# Mutating a nanobody against PqqD

The target is coenzyme PQQ synthesis protein D (PqqD) from Synechococcales.

Target sequence: MNSTPESCTYKRNPKAIFTDLDGETALFQSETCDYLILNSTGSEIWQLLKSPLTANEICDKLTDAYEVDPANCRSEVDAFLSIAIEKEVIQS

Starting nanobody sequence: QVQLVESGGGLVQAGDSLRVSCAGSGFTSRIDFMGWFRQAPGKEREFVASINYDGRTLYADSVRGRFTISRDNAESMMYLQMNSLKPEDTAVYYCAAFEIREETSFATVGEIYWGQGTQVTVSS

Computed backbone of the complex, before any changes:
Amino acid sequence: MNSTPESCTYKRNPKAIFTDLDGETALFQSETCDYLILNSTGSEIWQLLKSPLTANEICDKLTDAYEVDPANCRSEVDAFLSIAIEKEVIQS
Amino acid sequence: QVQLVESGGGLVQAGDSLRVSCAGSGFTSRIDFMGWFRQAPGKEREFVASINYDGRTLYADSVRGRFTISRDNAESMMYLQMNSLKPEDTAVYYCAAFEIREETSFATVGEIYWGQGTQVTVSS
């Protein structure tokens, strides 16, 4: 079995407009008319994705830079990416 | 149908003031945020200001101190008072409204609606 889900990279959709709302991030997809207001965890992930990253790379950076529980990190990253892809603010 | 209609744009001189308005109708739920964006020719649409249901405001650095956003929740109206206008403020100004559809453990999710835009032109 040679496939690994960790090889998938995620990047911001350039159609997504974003702004900082005093420590939270507002994301707007102008083509789908969807928006998200990200909490602190979601905002940290969004900031990391200024360059494309895999889910494991996102987790590594979160646990290195912030006090994030490593046992919960990947599940939170996966949940964020699932919604963000559904709303087309992130691409894989 | 959700509709946003901007008004109040026009041609003014640098240093002048202008007030633009946005009237909203047709929403099926509470509008969490309303905001103004602008787009100059050949540039991407950029954030200008927003105001949430409770009146908390945010401004882009380029307009902070010169522009004031306000809203009237009862009438679904939003206003942008633009003072000390500069030629670089020249743009089409778009009203935006953010209608909540759901909340999750890490995000509030909803739909953004745009108006057709109103032209603001600031001559030197």

All structures and changes in binding described here are computed predictions, not measurements.

## Trial 1: Phe33 to Ile, Leu58 to His, Phe98 to His

The binder's Phe33 (CDR1), Leu58 (CDR2) and Phe98 (CDR3) rest against target Ile37, Leu21 and Tyr35, respectively. Would these three mutations improve on the starting design?

Result: Yes, an improvement is predicted, and this variant becomes the parent, the design on which further mutations are made. Ile33 touches target Leu21, Tyr35 and Ile37, while His98 keeps the Tyr35 contact. His58 hydrogen-bonds to target Thr19 and the Asp20 backbone, as a leucine side chain cannot, though any of the three mutations may contribute.

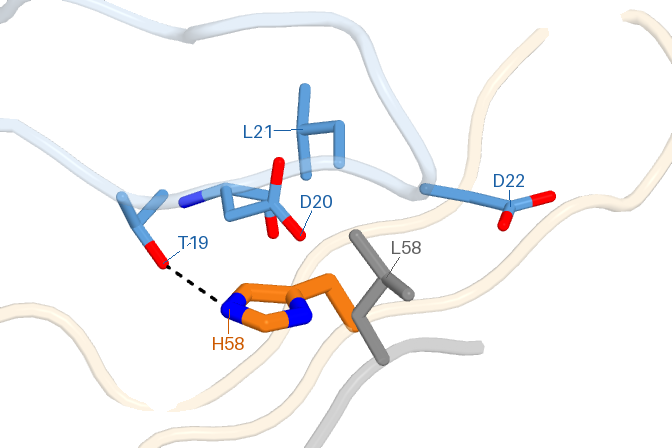
Leu58 to His near target Thr19, Asp20, Leu21 and Asp22, with the old side chain gray, the new one orange and target residues blue. Dashes in these pictures mark polar contacts in a single prediction; a bond that most other predictions lack is treated as absent in the text.

## Trial 2: His58 to Lys, Ser105 to Asn

His58 lies along target Thr19 to Leu21, and Ser105 in CDR3 hydrogen-bonds to target Asn39 and Glu76. Is this variant better than the parent, worse or the same?

Result: Far worse in predicted binding, so the parent stays. No reliable bound structure emerges; disruption of either set of hydrogen bonds is a possible cause.

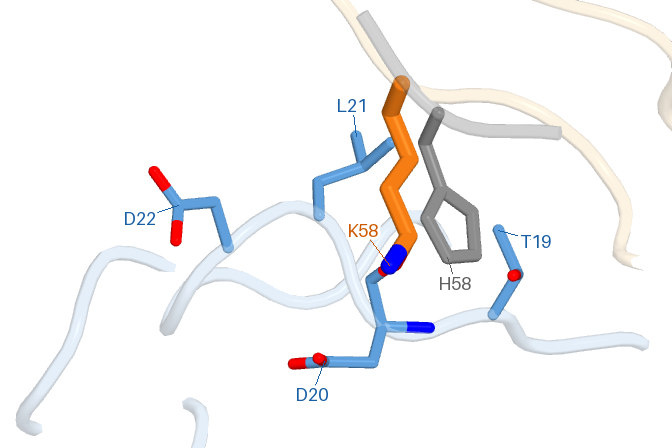
His58 to Lys beside target Thr19, Asp20, Leu21 and Asp22.

## Trial 3: Ser50 to Asn, His98 to Ser, Ser105 to Gly

Ser50 in CDR2 grazes target Leu21, His98 meets target Tyr35, and Ser105 bonds to target Asn39 and Glu76. How do these mutations alter the interaction?

Result: The predicted interaction is diminished, and the variant is dropped. Its placement is uncertain, but the smaller residues at 98 and 105 may sacrifice ring packing and a hydroxyl's hydrogen bond.

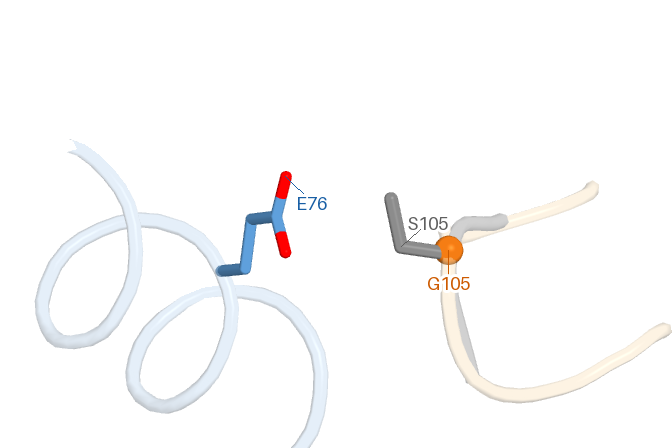
Ser105 to Gly beside target Glu76.

## Trial 4: Glu111 to Arg

Glu111 in CDR3 has no lasting contact with the target. With its charge reversed, is the binder expected to keep, gain or lose binding?

Result: It is likely to lose binding, so Glu111 stays. The complex cannot be modelled confidently, and the contacts do not explain the loss.

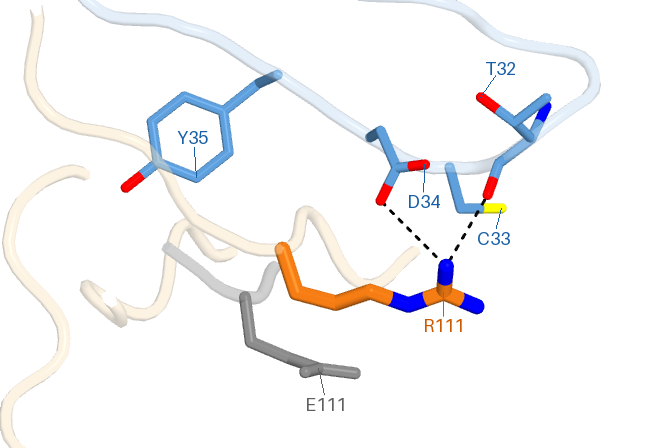
Glu111 to Arg near target Thr32, Cys33, Asp34 and Tyr35.

## Trial 5: Phe106 to Asn, Thr108 to Asn, Gly110 to Asn

In CDR3, Phe106 and Thr108 pair backbone to backbone with target Asn39 and Ile37. The Phe106 ring lies against target residues including Gly42, Glu76 and Phe80, while Gly110 skims target Tyr35 and Lys87. Does binding go down with three asparagines?

Result: Yes, predicted binding falls steeply, with no dependable pose, and the parent stands. Asparagine is polar and a poor strand former, so three together may unsettle the backbone pairing.

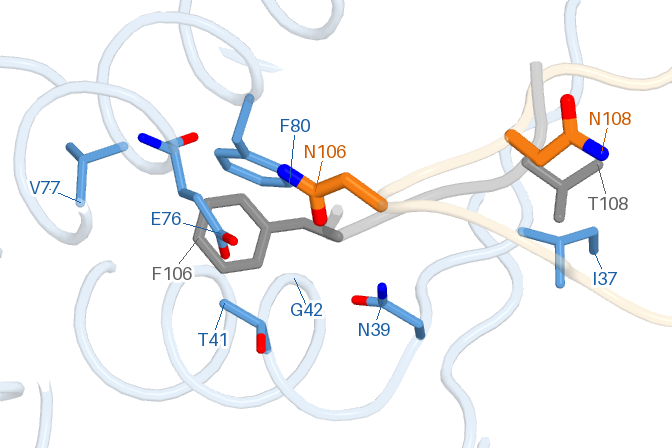
Phe106 to Asn and Thr108 to Asn near target Ile37, Asn39, Gly42, Glu76 and Phe80.

## Trial 6: Ser105 to Pro, Val109 to Ile, Ile112 to Ala

Ser105 bonds to target Asn39 and Glu76. Further along CDR3, Val109 touches target Leu36 and Ile83, and Ile112 touches target Asp34 and Tyr35. Would swapping the parent for this variant help?

Result: No, the prediction is a lateral change, and it is not adopted. Pro105 keeps the backbone bond to target Asn39, Ile109 keeps target Leu36, and Ala112 keeps target Tyr35. The contacts that disappear may be minor or compensated.

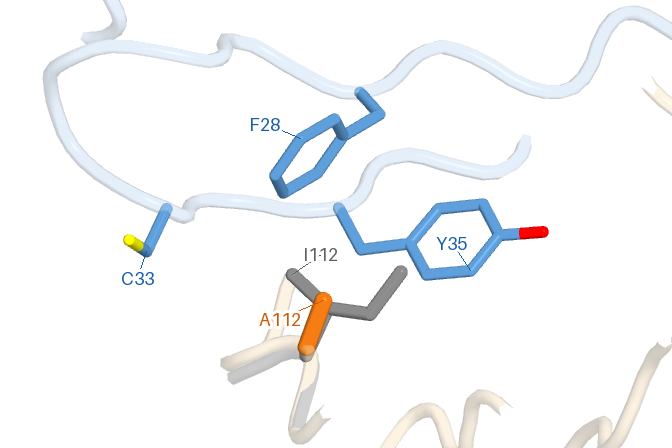
Ile112 to Ala near target Phe28, Cys33 and Tyr35, with the old binder laid onto the new pose.

## Trial 7: Arg101 to Lys

Arg101 in CDR3 has no consistent partner on the target. Is lysine better, worse or the same?

Result: About the same in predicted binding, so Arg101 remains. Lysine preserves the charge and also finds no partner, which probably explains the tolerance.

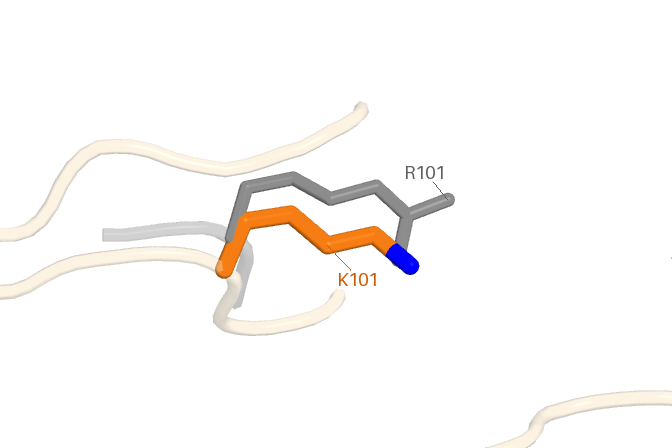
Arg101 to Lys, with no target residue close enough to draw.

## Trial 8: Gly110 to Phe

Gly110 only brushes target Tyr35 and Lys87. How does an aromatic side chain here alter the interaction?

Result: The modelled interaction is enhanced, and Phe110 joins the parent. It lies against target Tyr35 and Ile37 and forms a backbone hydrogen bond with that tyrosine. Covering these largely nonpolar side chains plausibly steadies CDR3 along the target strand, outweighing a few contacts lost at binder His58 and Ala107.

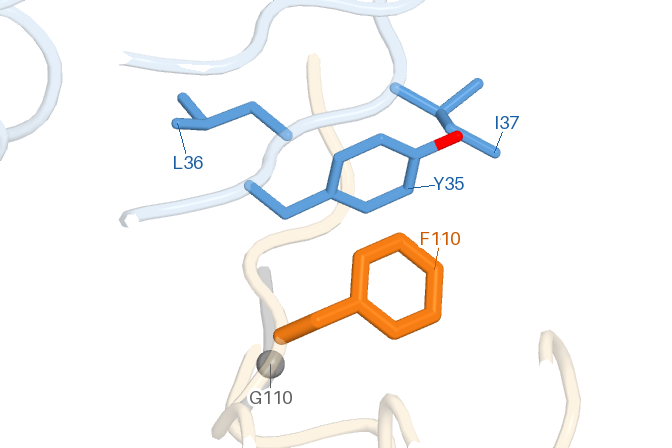
Gly110 to Phe beside target Tyr35, Leu36 and Ile37.

## Trial 9: Phe106 to Gly, Val109 to Ile, Glu111 to Arg

Phe106 bonds to target Asn39 and nestles against the helices carrying Gly42 and Phe80. Val109 touches target Leu36 and Lys87, while Glu111 has no stable contact. Does binding drop after these mutations?

Result: Yes, computed binding drops sharply, and the parent is retained. There is no trustworthy pose to inspect. Arg111 is a suspect because it is unfavorable alone, but the other mutations may add to the loss.

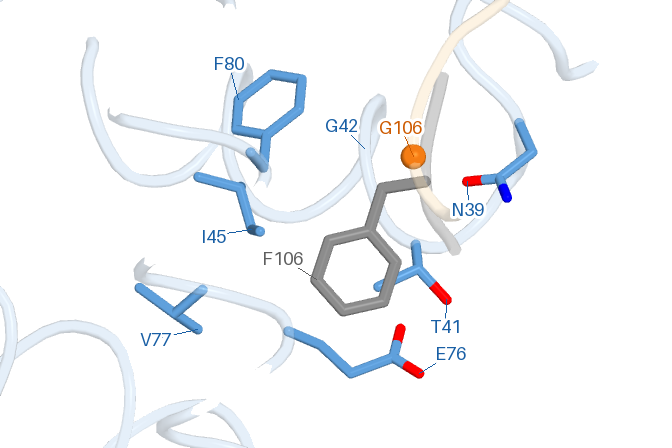
Phe106 to Gly near target Asn39, Gly42, Ile45, Glu76 and Phe80.

## Trial 10: Phe106 to Gly, Val109 to Ile, Ile112 to Ala

Phe106 and Val109 start with the same contacts as before, and Ile112 now just reaches target Cys33. Should this combination keep, gain or lose binding?

Result: It is likely to keep it, and the parent is unchanged. Gly106 retains the backbone bond to target Asn39, Ile109 touches target Leu36, Ile83 and Lys87, and Ala112 grazes target Cys33. The ring appears dispensable here, which strengthens the suspicion of Arg111 in trial 9.

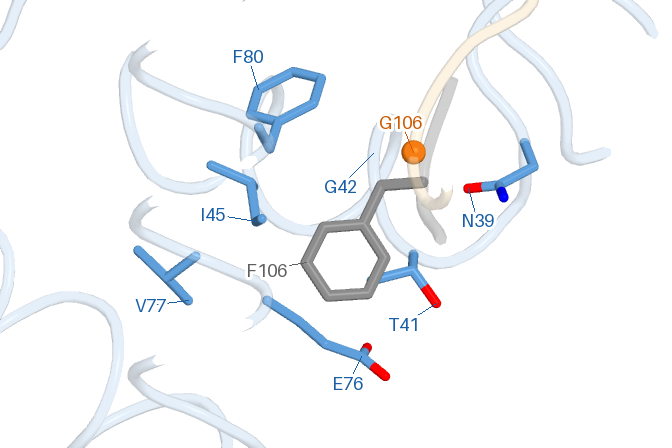
Phe106 to Gly among target Asn39, Thr41, Gly42, Val77 and Phe80.

## Trial 11: Arg101 to Lys, Phe106 to Gly

Arg101 makes no regular contact, while Phe106 meets target Asn39 and the neighboring helices. Would this pair improve on the parent?

Result: No, a setback is predicted, and the pair is discarded. Gly106 keeps its backbone bond, but Lys101 sits near the like-charged target Lys87, and binder Thr104 loses target Ile83. Repulsion and reduced packing may add up, although Lys101 alone is tolerated.

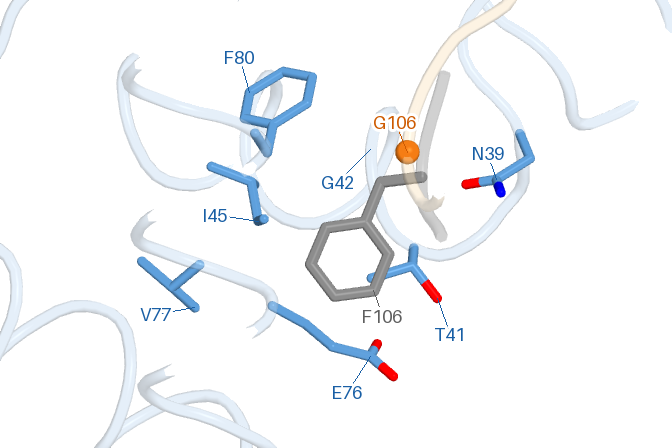
Phe106 to Gly facing target Asn39, Gly42, Glu76 and Phe80.

## Trial 12: His98 to Met, Val109 to Ile

His98 leans on target Tyr35, and Val109 on target Leu36 and Lys87. Is this variant better, worse or the same?

Result: Far better in predicted binding, and it becomes the parent. Met98 contacts target Tyr35, Ile109 contacts target Leu36 and Ile83, and binder Glu44 and Ala107 gain target Ser30 and Leu38, respectively. Flexible, nonpolar methionine may fit the tyrosine ring better than histidine. Earlier combinations containing Ile109 bring no gain, which hints at Met98, but neither mutation is tested alone.

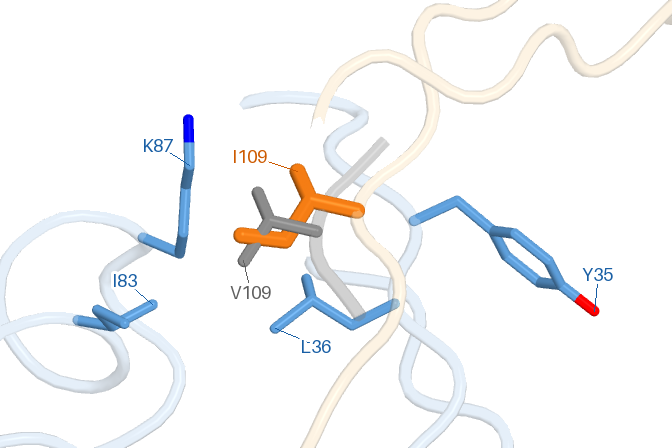
Val109 to Ile near target Tyr35, Leu36, Ile83 and Lys87.

## Trial 13: Ile112 to Ala

In this parent, Ile112 rests on target Phe28 and Tyr35. How does shortening it alter the interaction?

Result: The predicted interaction is essentially unaltered, and Ile112 stays. Alanine makes only glancing contact with target Cys33, suggesting that the isoleucine's packing contributes little.

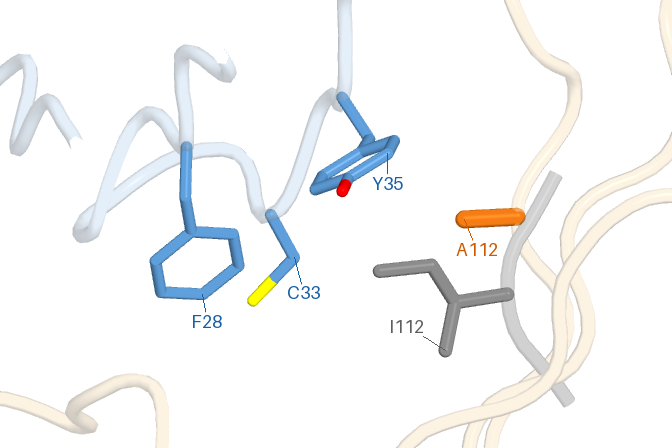
Ile112 to Ala beside target Phe28, Cys33 and Tyr35.

## Trial 14: Arg56 to Asn, His58 to Leu, Tyr59 to Thr

In CDR2, Arg56 brushes target Asp22, His58 touches target Leu21, and Tyr59 has no settled contact. Is the variant expected to keep, gain or lose binding?

Result: It is likely to lose binding and is set aside. Asn56 has no stable partner, Leu58 meets target Thr19 and Leu21, and Thr59 grazes that threonine. These contacts give no clear explanation, though removing a positive charge near target Asp22 may matter.

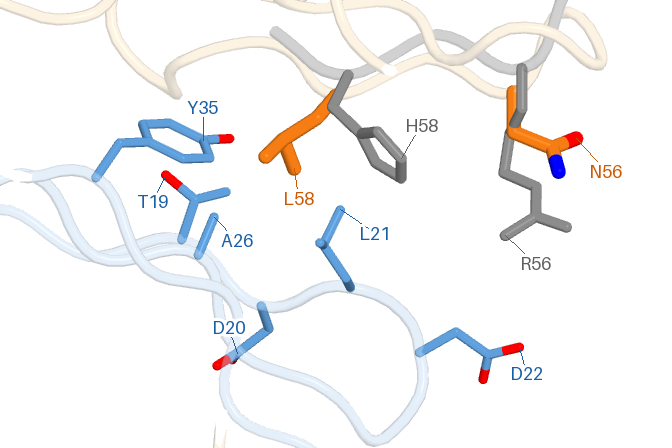
His58 to Leu and Arg56 to Asn near target Thr19, Asp20, Leu21 and Asp22.

## Trial 15: Thr104 to Phe, Thr108 to Ala

Thr104 in CDR3 touches target Ile83, and Thr108 pairs with the backbone of target Ile37. Does binding go down when both are replaced?

Result: Yes, modelled binding goes down, so both threonines remain. Phe104 and Ala108 preserve those contacts, leaving the cause unclear. The ring may be too bulky, or alanine may favor an extended strand less than threonine does.

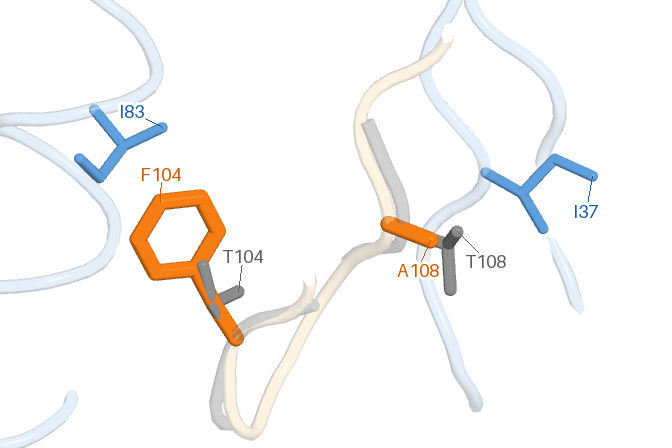
Thr108 to Ala and Thr104 to Phe beside target Ile37 and Ile83.

## Trial 16: Phe106 to Gly

Phe106 now lies against target Glu76, Ala79 and Phe80, with its backbone bonded to target Asn39. Would glycine alone be an improvement?

Result: No, it is predicted to be a sideways move, and the parent stands. The ring's contacts vanish while the backbone bond survives, suggesting that the main chain matters more here.

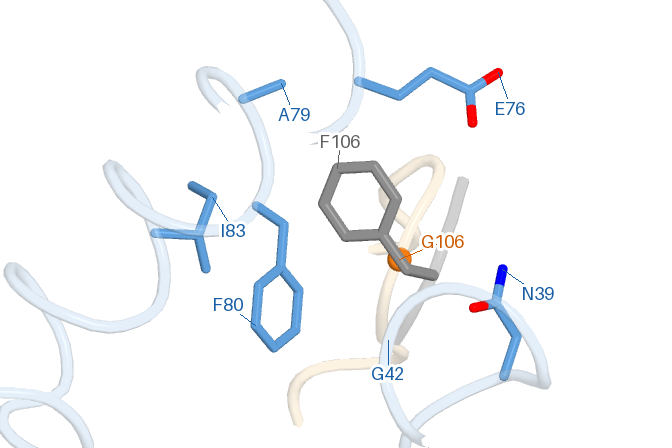
Phe106 to Gly near target Asn39, Glu76, Ala79 and Phe80.

## Trial 17: Thr104 to Val, Phe106 to Gly, Ile112 to Met

Thr104 touches target Ile83, Phe106 has the contacts just described, and Ile112 meets target Phe28 and Tyr35. Is this variant better, worse or the same?

Result: Better in predicted binding, and all three mutations enter the parent. Val104 touches target Ile83, Gly106 still bonds to target Asn39, and Met112 lies on target Tyr35, although binder Ser105 loses its Asn39 bond. Since Gly106 alone is neutral, the gain probably involves the other mutations. Valine replaces threonine's hydroxyl with a methyl, which may suit the target isoleucine without phenylalanine's bulk.

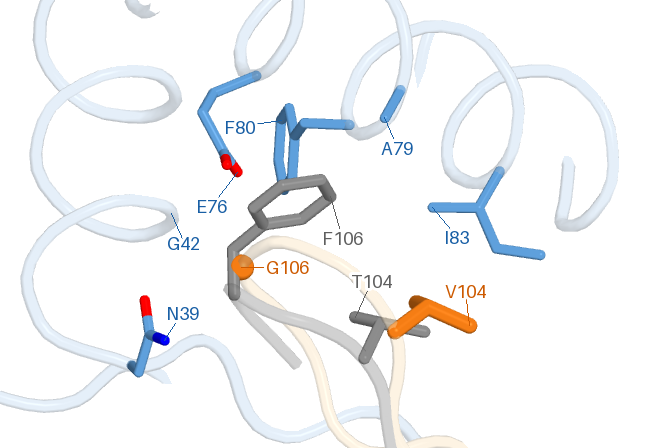
Phe106 to Gly and Thr104 to Val near target Asn39, Ala79, Phe80 and Ile83.

## Trial 18: Arg101 to Glu, Thr108 to Asn, Phe110 to Val

Arg101 sits near the positive target Lys87. Thr108 and Phe110 pair with the backbones of target Ile37 and Tyr35, and the Phe110 ring covers both residues. How do these mutations alter the interaction?

Result: The predicted interaction is greatly diminished, and the parent is kept. Glu101 finds no partner, and Asn108 retains its backbone bond. Val110 still touches both target residues but lacks the Tyr35 backbone bond, while binder Ile109 loses target Leu36 and Lys87. A loosened strand may outweigh a new salt bridge from binder Arg56 to target Asp22, though no single mutation can be blamed.

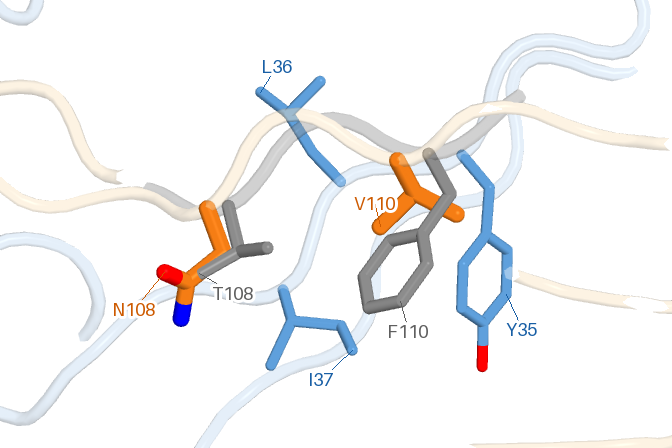
Phe110 to Val and Thr108 to Asn along target Tyr35, Leu36 and Ile37.

## What this target wants from a binder

The best design comes from trial 17. It has a confidently modelled interface and is predicted to bind far better than the start. It carries Phe33 to Ile, Leu58 to His, Phe98 to Met, Thr104 to Val, Phe106 to Gly, Val109 to Ile, Gly110 to Phe and Ile112 to Met.

Final sequence: QVQLVESGGGLVQAGDSLRVSCAGSGFTSRIDIMGWFRQAPGKEREFVASINYDGRTHYADSVRGRFTISRDNAESMMYLQMNSLKPEDTAVYYCAAMEIREEVSGATIFEMYWGQGTQVTVSS

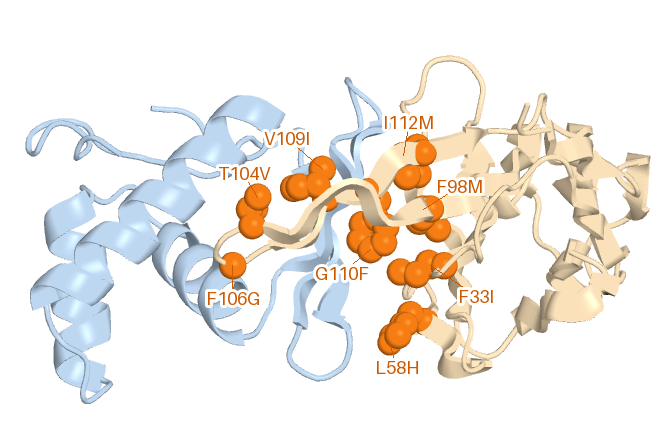
The final complex, with the target pale blue, the binder pale orange and side chains that differ from the start as orange spheres.

The predictions favor a CDR3 that runs alongside the target strand, with binder positions 106, 108 and 110 bonding to the backbones of target Asn39, Ile37 and Tyr35. Around this pairing they favor nonpolar side chains: Phe110, Met98 and Met112 on target Tyr35, and Val104 and Ile109 on target Ile83. Only Phe110 has its benefit isolated. Positions 106 and 112 each tolerate a much smaller residue despite their packing.

Outside CDR3, the favored design keeps His58 against target Leu21. Framework residues Phe37, Arg45 and Trp114 surround target Phe28, and Glu44 forms a salt bridge with target Lys15, though no trial tests these four.

The predictions disfavor arginine at binder position 111, along with the tested combinations that replace His58 or Thr108. They suggest preserving the backbone pairing first, then fitting hydrophobic side chains around it.